Target, a DUF3168 domain-containing protein from Bacillus: MKYMAYVEKIDELIEEAVTININGVVFTGFSTICPYKIEEGKSYPVILDITVFDDIEINEGIDGVKNLKKMDNSFKYRISGILNRWFIDAGIIIIDEDEIFLEHSEYFNKYVEIEVDRINIEFVKES

Starting design, an 83-residue minibinder: QRIRFKEILRRFDELVVRFHVEVRESKPTPEEYKELLEEFMEKAKELFEKYKDQMSEKEKKRFKRKMERAERKIEDALEVLKQ

In silico complex, binder last:
Amino acid sequence: MKYMAYVEKIDELIEEAVTININGVVFTGFSTICPYKIEEGKSYPVILDITVFDDIEINEGIDGVKNLKKMDNSFKYRISGILNRWFIDAGIIIIDEDEIFLEHSEYFNKYVEIEVDRINIEFVKES
Amino acid sequence: QRIRFKEILRRFDELVVRFHVEVRESKPTPEEYKELLEEFMEKAKELFEKYKDQMSEKEKKRFKRKMERAERKIEDALEVLKQ
Repeated sequence: MKYMAYVEKIDELIEEAVTININGVVFTGFSTICPYKIEEGKSYPVILDITVFDDIEINEGIDGVKNLKKMDNSFKYRISGILNRWFIDAGIIIIDEDEIFLEHSEYFNKYVEIEVDRINIEFVKES
Repeated sequence: QRIRFKEILRRFDELVVRFHVEVRESKPTPEEYKELLEEFMEKAKELFEKYKDQMSEKEKKRFKRKMERAERKIEDALEVLKQ
């Protein structure tokens, strides 16, 4: 799923840390490989995925609220949403490029909370 | 000493970040960019070979998939650069 992301802030020290706004959902993601220069105050097409270094922790939730909650002063996020094999729907679609969710089919189509080490932002070419 | 898979992934991520920084700073031609991609892949394979005996089969598969995806993203950026 491609989204138009408004770039709110590019961190002054860690240029890979980019805070974006997609339809009112604001979070800080990690961006490395980008085919063009991005600037604060402009919008660009993006795809979102995750990085999980260890085994993923998944917990079934109960309140049904889809959200992203930053954990600590790091890139870690708690993502709350509806899980399936290919993505988590947390109000925005965040893709599982690494087939991490595949082994957790007991949670498919359920509201869950997962913890990820980073939300990755892939800035895609404009066309 | 044994290394955790988490640390191996962090070292791979460092290779991706270093590639990104090098491209940003050197503003390579398409040919120079391709050379940087080849160096990145060589370093990534060396990292894998160094620690493969400490990785489970699941961890090896995950690492290889990450290498392949990084390579594809870099190649996509190269195609944009050629235009």

The site combines the target's nonpolar Phe30, Ile33, Pro35 and Phe53 with many acidic residues, notably a loop carrying Glu97, Asp98 and Glu99. Binder helix 1 lies across target Phe53 and Ile33, while helix 3 presents arginines and lysines to the acidic groups. All structures and outcomes here are computed predictions, not laboratory measurements.

Each design is built from, and compared with, the best so far, called the incumbent. Residues are the binder's unless assigned to the target.

## Design 1

The swaps are Asp13→Asn, Arg69→Lys, Ala70→Leu and Val80→Ile. Originally, Asp13 forms a salt bridge with target Arg118, as Arg69 does with target Glu97 and Asp98. Ala70 grazes target Ile33, and Val80 rests on target Pro35 and Lys125.

These swaps are predicted to render the binder far less potent at binding the target. No reliable pose emerges, so the lost charge at position 13 and crowding at 70 are only possible causes.

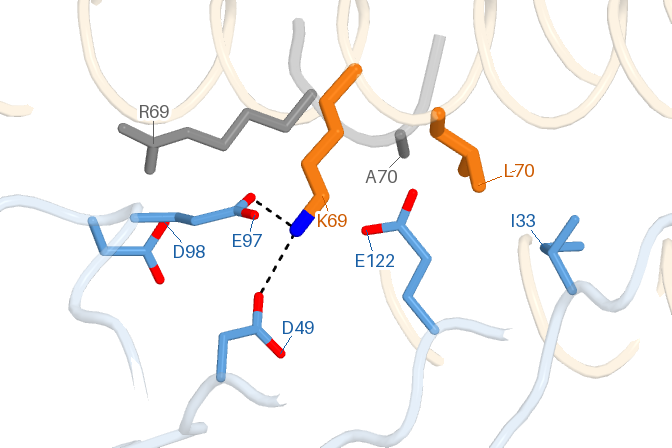
Arg69→Lys and Ala70→Leu, with old side chains gray and new ones orange, near target Ile33, Glu97 and Asp98 in blue. Dashes in these pictures mark polar contacts in a single prediction; some don't hold up in repeat predictions, and the text doesn't count them.

## Design 2

This design combines Val16→Tyr, Lys66→Glu, Arg69→Asp and Ile74→Val. Val16 and Ile74 both contact target Ile33, while Lys66 and Arg69 pair with the target's acidic loop.

Introducing them sharply lowers predicted affinity and leaves the binder's placement uncertain. Repulsion between the new carboxylates and target Glu97 and Asp98 is a plausible contributor.

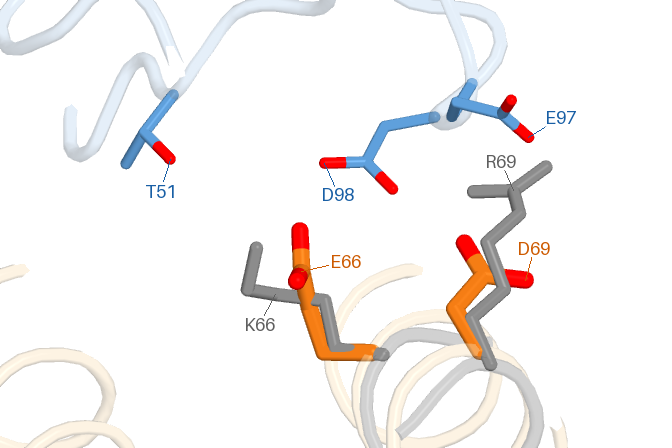
Arg69→Asp and Lys66→Glu, overlaid on the incumbent's pose beside target Thr51, Glu97 and Asp98.

## Design 3

Arg10→Trp, Asp13→Lys, Arg62→Leu and Ile74→Phe replace residues that touch, respectively, the target's Phe53, Arg118, Val52 backbone and Ile33.

Together they give a predicted affinity that is compromised. The modelled complex is too uncertain to interpret, although Lys13 would bring a positive charge toward target Arg118.

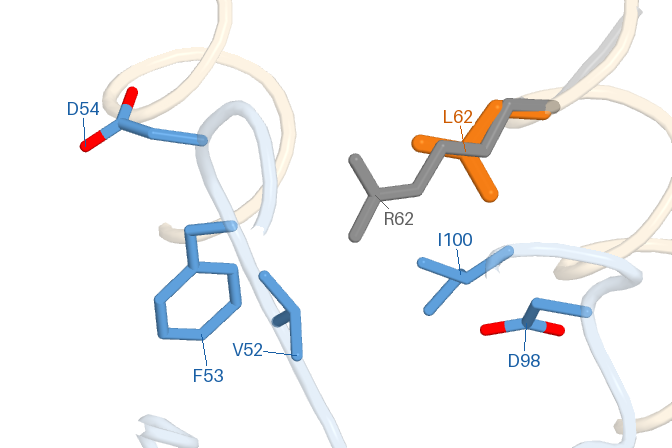
Arg62→Leu, overlaid on the incumbent's pose near target Val52, Phe53 and Asp98.

## Design 4

The swaps are Arg24→Tyr, Arg65→Ala, Lys73→Thr and Ile74→Tyr. The outgoing basic residues form salt bridges with target Glu15, Glu99 and Asp49, respectively, and Ile74 sits against target Ile33.

The set renders the binder much less potent in the prediction, with no dependable pose. Stripping positive charges from the face that meets an acidic site probably contributes.

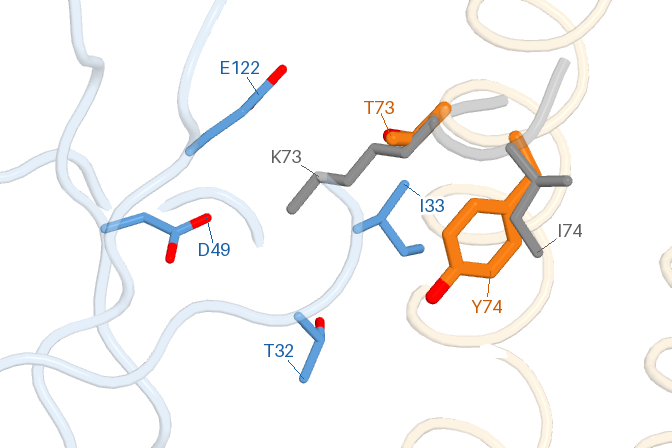
Lys73→Thr and Ile74→Tyr, overlaid on the incumbent's pose near target Ile33, Asp49 and Glu122.

## Design 5

Here Asp13→Tyr, His20→Asn, Arg62→Met and Arg65→His come together. Asp13 pairs with target Arg118, and His20 contacts target Glu16 and Thr32. Arg62 hydrogen-bonds to the target backbone at Val52, and Arg65 engages target Asp98 and Glu99.

Introducing these swaps lowers computed affinity. Tyr13 lies on target Thr32, Thr51 and Phe53, and Asn20 hydrogen-bonds to target Glu16 and Thr32. Met62 touches target Asp98, and His65 bonds to the backbone of target Glu97. These contacts apparently fail to offset the lost salt bridges to target Arg118 and Glu99.

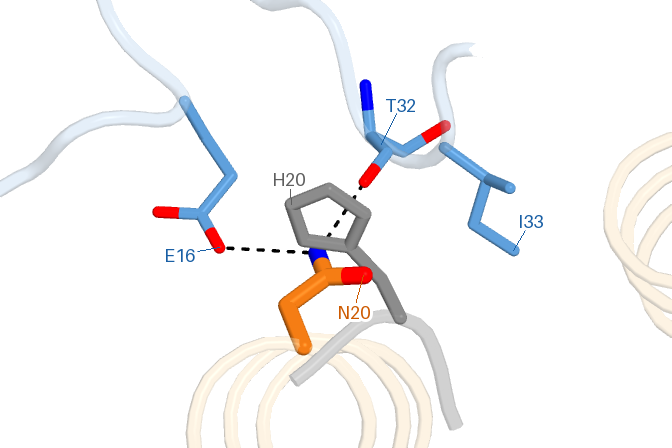
His20→Asn beside target Glu16, Thr32 and Ile33.

## Design 6

The single swap Val16→Leu enlarges a helix 1 side chain that rests on target Ile33.

It gives a predicted affinity that is roughly conserved, and the starting design remains the incumbent. Leu16 still meets target Ile33, suggesting that either aliphatic residue serves. Elsewhere, Lys73 gains a salt bridge to target Glu122, while Val17 leaves target Phe30.

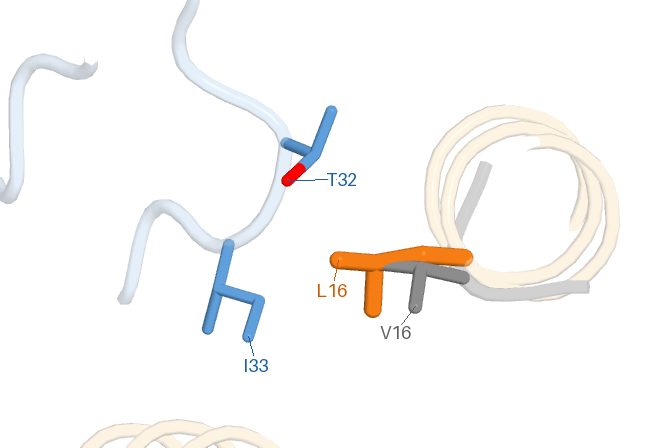
Val16→Leu beside target Thr32 and Ile33.

## Design 7

Leu9→Trp alters a contact with target Phe53, while Arg65→Asn, Lys66→Ala and Arg69→Tyr replace salt-bridge partners of the target's acidic loop.

The combination is predicted to render the binder far less potent. Its position is unresolved, but removing so much charge opposite the loop is a reasonable explanation, as is the bulk of tryptophan.

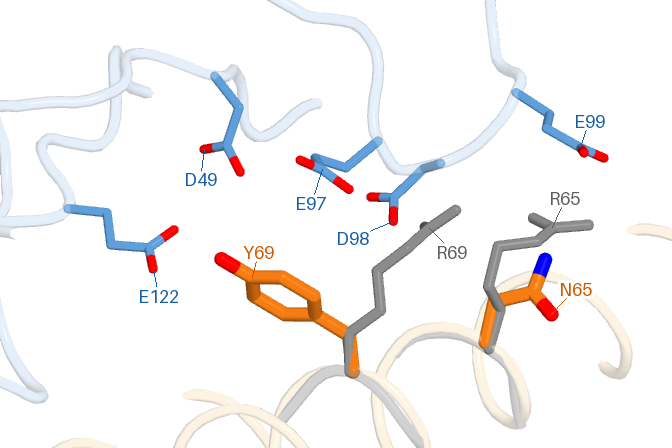
Arg69→Tyr and Arg65→Asn, overlaid on the incumbent's pose near target Glu97, Asp98 and Glu99.

## Design 8

The swaps are Val16→Arg, Val17→Phe, Lys66→Gly and Arg69→Met. The valines touch target Ile33 and Phe30, respectively, and both basic residues pair with target Asp98.

Introducing them lowers expected affinity, and no trustworthy pose results. Arginine may suit the nonpolar contact poorly, and glycine may destabilize helix 3.

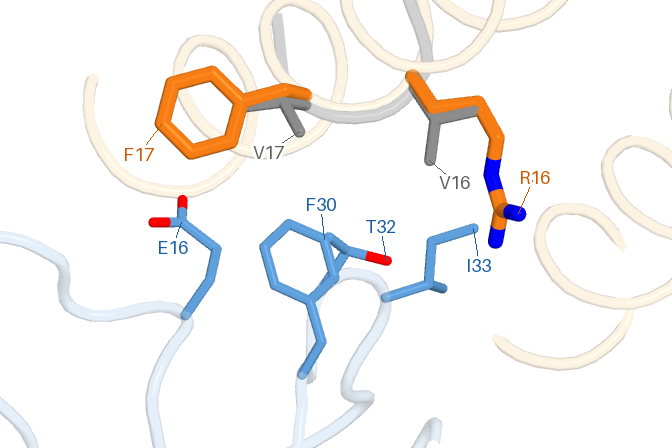
Val17→Phe and Val16→Arg, overlaid on the incumbent's pose near target Glu16, Phe30 and Ile33.

## Design 9

This design carries Leu37→Phe, Arg69→Lys, Ile74→Phe and Ala77→Pro. Leu37, in helix 2, has no persistent target contact. Arg69 engages target Glu97 and Asp98, Ile74 meets target Ile33, and Ala77 brushes target Ile33 and Pro35.

The swaps give a modelled affinity that is severely compromised. No contacts can be assigned with confidence, but proline within helix 3 is a likely liability because it interrupts backbone hydrogen bonding.

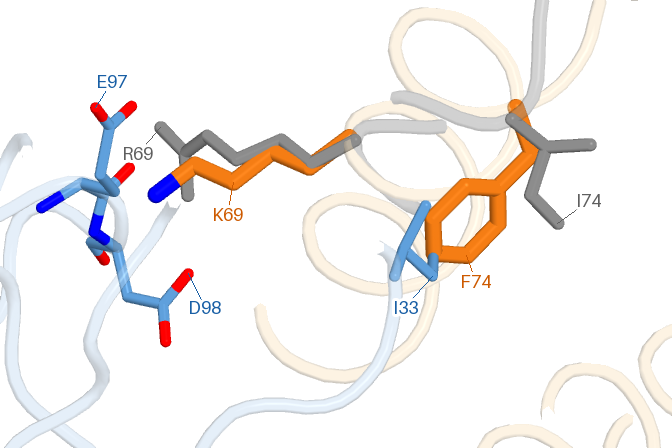
Arg69→Lys and Ile74→Phe, overlaid on the incumbent's pose near target Ile33, Glu97 and Asp98.

## Design 10

Arg69→Ile is made alone. The arginine, in helix 3, forms salt bridges with target Glu97 and Asp98 and hydrogen-bonds to the former's backbone.

This swap renders the binder far more potent in the prediction and is carried forward in the new incumbent. Ile69 lies against target Glu97 and Asp98. Around it, Arg65 now bonds to the backbone of target Glu97, Lys66 settles against target Asp98, and Arg72 pairs with target Glu122.

A compact, branched side chain may fit the loop better while its neighbours supply the charge. Lysine, aspartate, tyrosine and methionine appear here only alongside other swaps, so their individual effects are unknown.

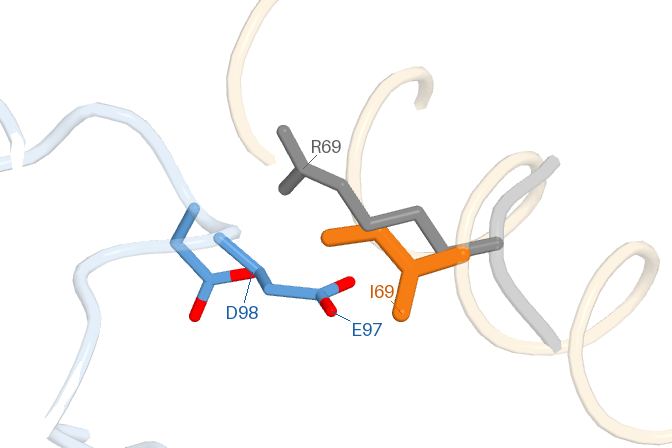
Arg69→Ile beside target Glu97 and Asp98.

## Design 11

The swaps are Arg10→Lys, His20→Asn, Arg24→Val and Ile74→Tyr. Arg10 rests on target Phe53, His20 on target Glu16 and Thr32, and Ile74 on target Ile33, while Arg24 pairs with target Glu15.

Introducing them greatly lowers predicted affinity. Without a reliable pose, the removed charge at 24 and the larger side chain at 74 remain tentative explanations.

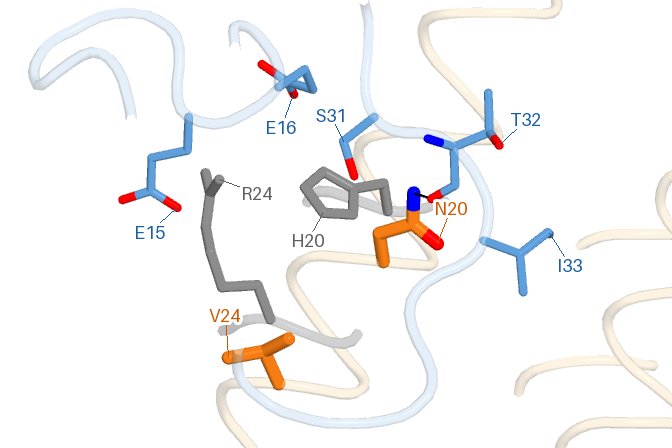
His20→Asn and Arg24→Val near target Glu15, Glu16 and Thr32.

## Design 12

Val16→Ala, Val21→Ile, Tyr33→Glu and Arg65→Gln are combined. Val16 contacts target Ile33, which Tyr33 of helix 2 only grazes. Val21 lightly touches target Glu16, and Arg65 spans the acidic loop, pairing with target Glu99.

They give a computed affinity that is heavily compromised, with no well-defined pose. Reduced cover for target Ile33 and a lost salt bridge could both contribute.

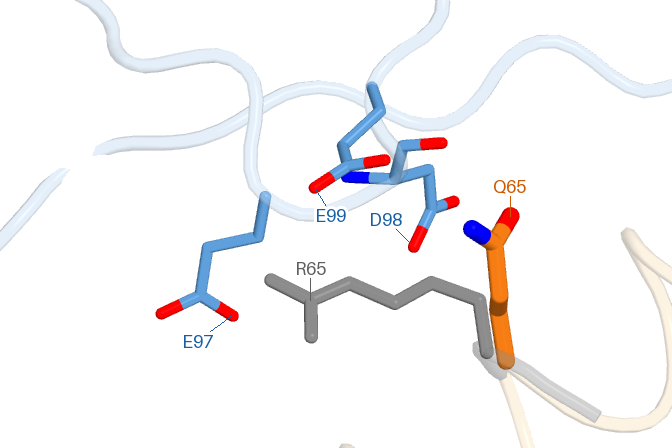
Arg65→Gln beside target Glu97, Asp98 and Glu99.

## Design 13

The swaps are Arg10→Met, His20→Gln, Ala70→Val and Asp76→Arg. Arg10 touches target Phe53, His20 meets target Glu16 and Thr32, Ala70 skims target Ile33, and Asp76 lies near target Glu122.

Together they are predicted to render the binder more potent, and all pass into the incumbent. Met10 keeps the contact with target Phe53, Gln20 hydrogen-bonds to the target backbone at Ser31 and Thr32, and Val70 makes no lasting contact. Arg76 pairs with target Glu122, and Phe19 reaches target Ile33, although Lys6 and Arg72 lose salt bridges. Turning repulsion into attraction at 76 plausibly helps, but its effect is not isolated.

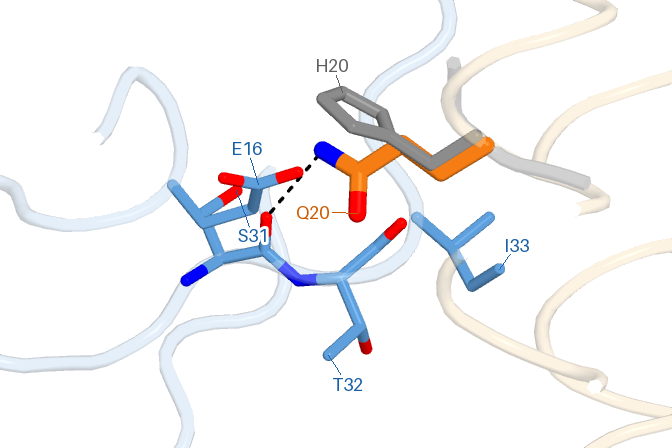
His20→Gln beside target Glu16, Ser31, Thr32 and Ile33.

## Design 14

This design makes Val17→Phe, Lys66→Asn, Lys73→Arg and Arg76→His. Val17 has only slight contact with target Glu16 and Phe30, while the others pair with target Asp98, Asp49 and Glu122, respectively.

Introducing them keeps predicted affinity about level, and the incumbent stands. Phe17 leans on target Glu16, and Asn66 hydrogen-bonds to target Asp98. Arg73 forms salt bridges with target Asp49, Glu97 and Glu122, and His76 rests on target Pro35 and Val124. Gains at 73 may balance the ion pairs lost at 66 and 76.

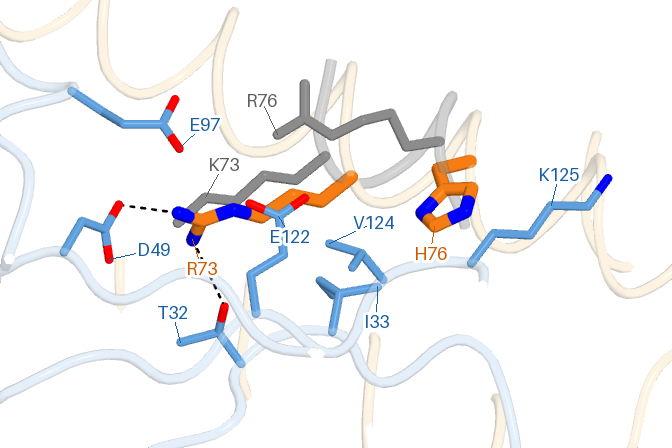
Lys73→Arg and Arg76→His near target Asp49, Glu97, Glu122 and Val124.

## Design 15

Ser26→Thr changes a residue at the end of helix 1 that has no consistent contact with the target.

The swap gives an expected affinity that is essentially conserved, and it is not retained. Thr26 also stays clear of the target, which probably explains the result.

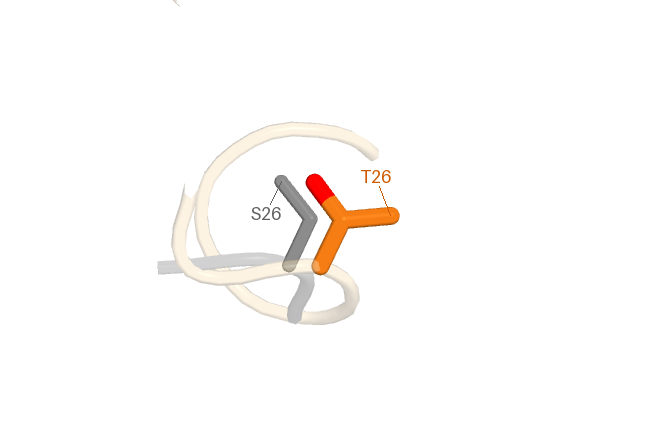
Ser26→Thr, with no target residue near enough to draw.

## Design 16

Val80→Glu replaces a side chain late in helix 3 that sits against target Pro35 and Lys125.

It is predicted to render the binder less potent. Yet Glu80 keeps both contacts and adds a salt bridge to target Lys125, while Arg72 and Lys73 also gain interactions. The contacts do not explain the loss, though the cost of drawing a carboxylate out of water beside proline might.

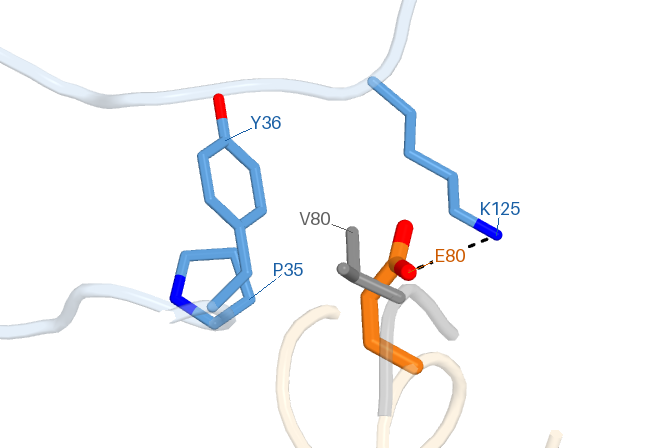
Val80→Glu beside target Pro35, Tyr36 and Lys125.

## Design 17

The swaps are Asp13→Ser, Lys27→Asn, Lys64→Phe and Lys66→Gln. Asp13 touches target Phe53 and pairs with target Arg118, and Lys66 pairs with target Asp98. Neither Lys27, in a loop, nor Lys64, in helix 3, regularly meets the target.

Introducing them raises predicted affinity, and this design becomes the incumbent. Ser13 and Gln66 hold target Arg118 and Asp98, respectively, through hydrogen bonds, while Asn27 and Phe64 remain outside the interface. Arg62 gains a salt bridge to target Asp98, and Gln20 reaches target Ile33. Neutral polar groups seem sufficient at 13 and 66, but no single swap can be credited.

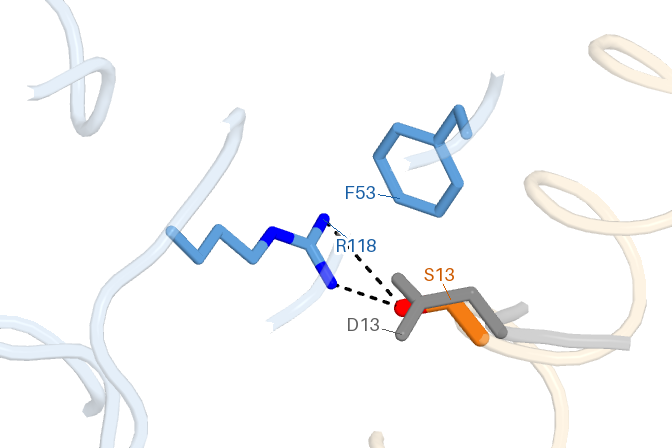
Asp13→Ser beside target Phe53 and Arg118.

## Resulting sequence

Design 17 is the best overall, with a predicted affinity far above that of the start. It accumulates the swaps of designs 10, 13 and 17.

Final sequence: QRIRFKEILMRFSELVVRFQVEVRESNPTPEEYKELLEEFMEKAKELFEKYKDQMSEKEKKRFFRQMEIVERKIERALEVLKQ

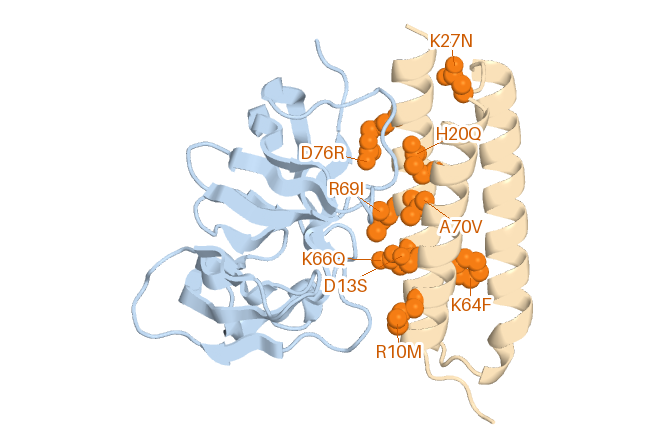
The final complex, with the target pale blue, the binder pale orange and side chains that differ from the start as orange spheres.

## What the target wants

The predictions favor nonpolar cover for the target's hydrophobic residues. Leu9 and Met10 lie on target Phe53, while Val16, Phe19 and Ile74 surround target Ile33, and Ala77 and Val80 meet target Pro35. Leucine serves about equally at 16.

At the acidic loop, the clearest preference is for isoleucine over arginine at 69, flanked by Arg62 and Arg65, which pair with target Asp98 and Glu99. The favored design also sets Arg24, Lys58, Lys73 and Arg76 against target Glu15, Glu103, Asp49 and Glu122, respectively, and uses neutral hydrogen-bonding side chains at 13, 20 and 66.

The predictions disfavor glutamate at 80 despite its salt bridge. On the weaker evidence of combined swaps, they also argue against replacing Arg24, Arg62, Arg65 or Ile74, placing acids opposite the acidic loop, or putting proline or glycine within helix 3.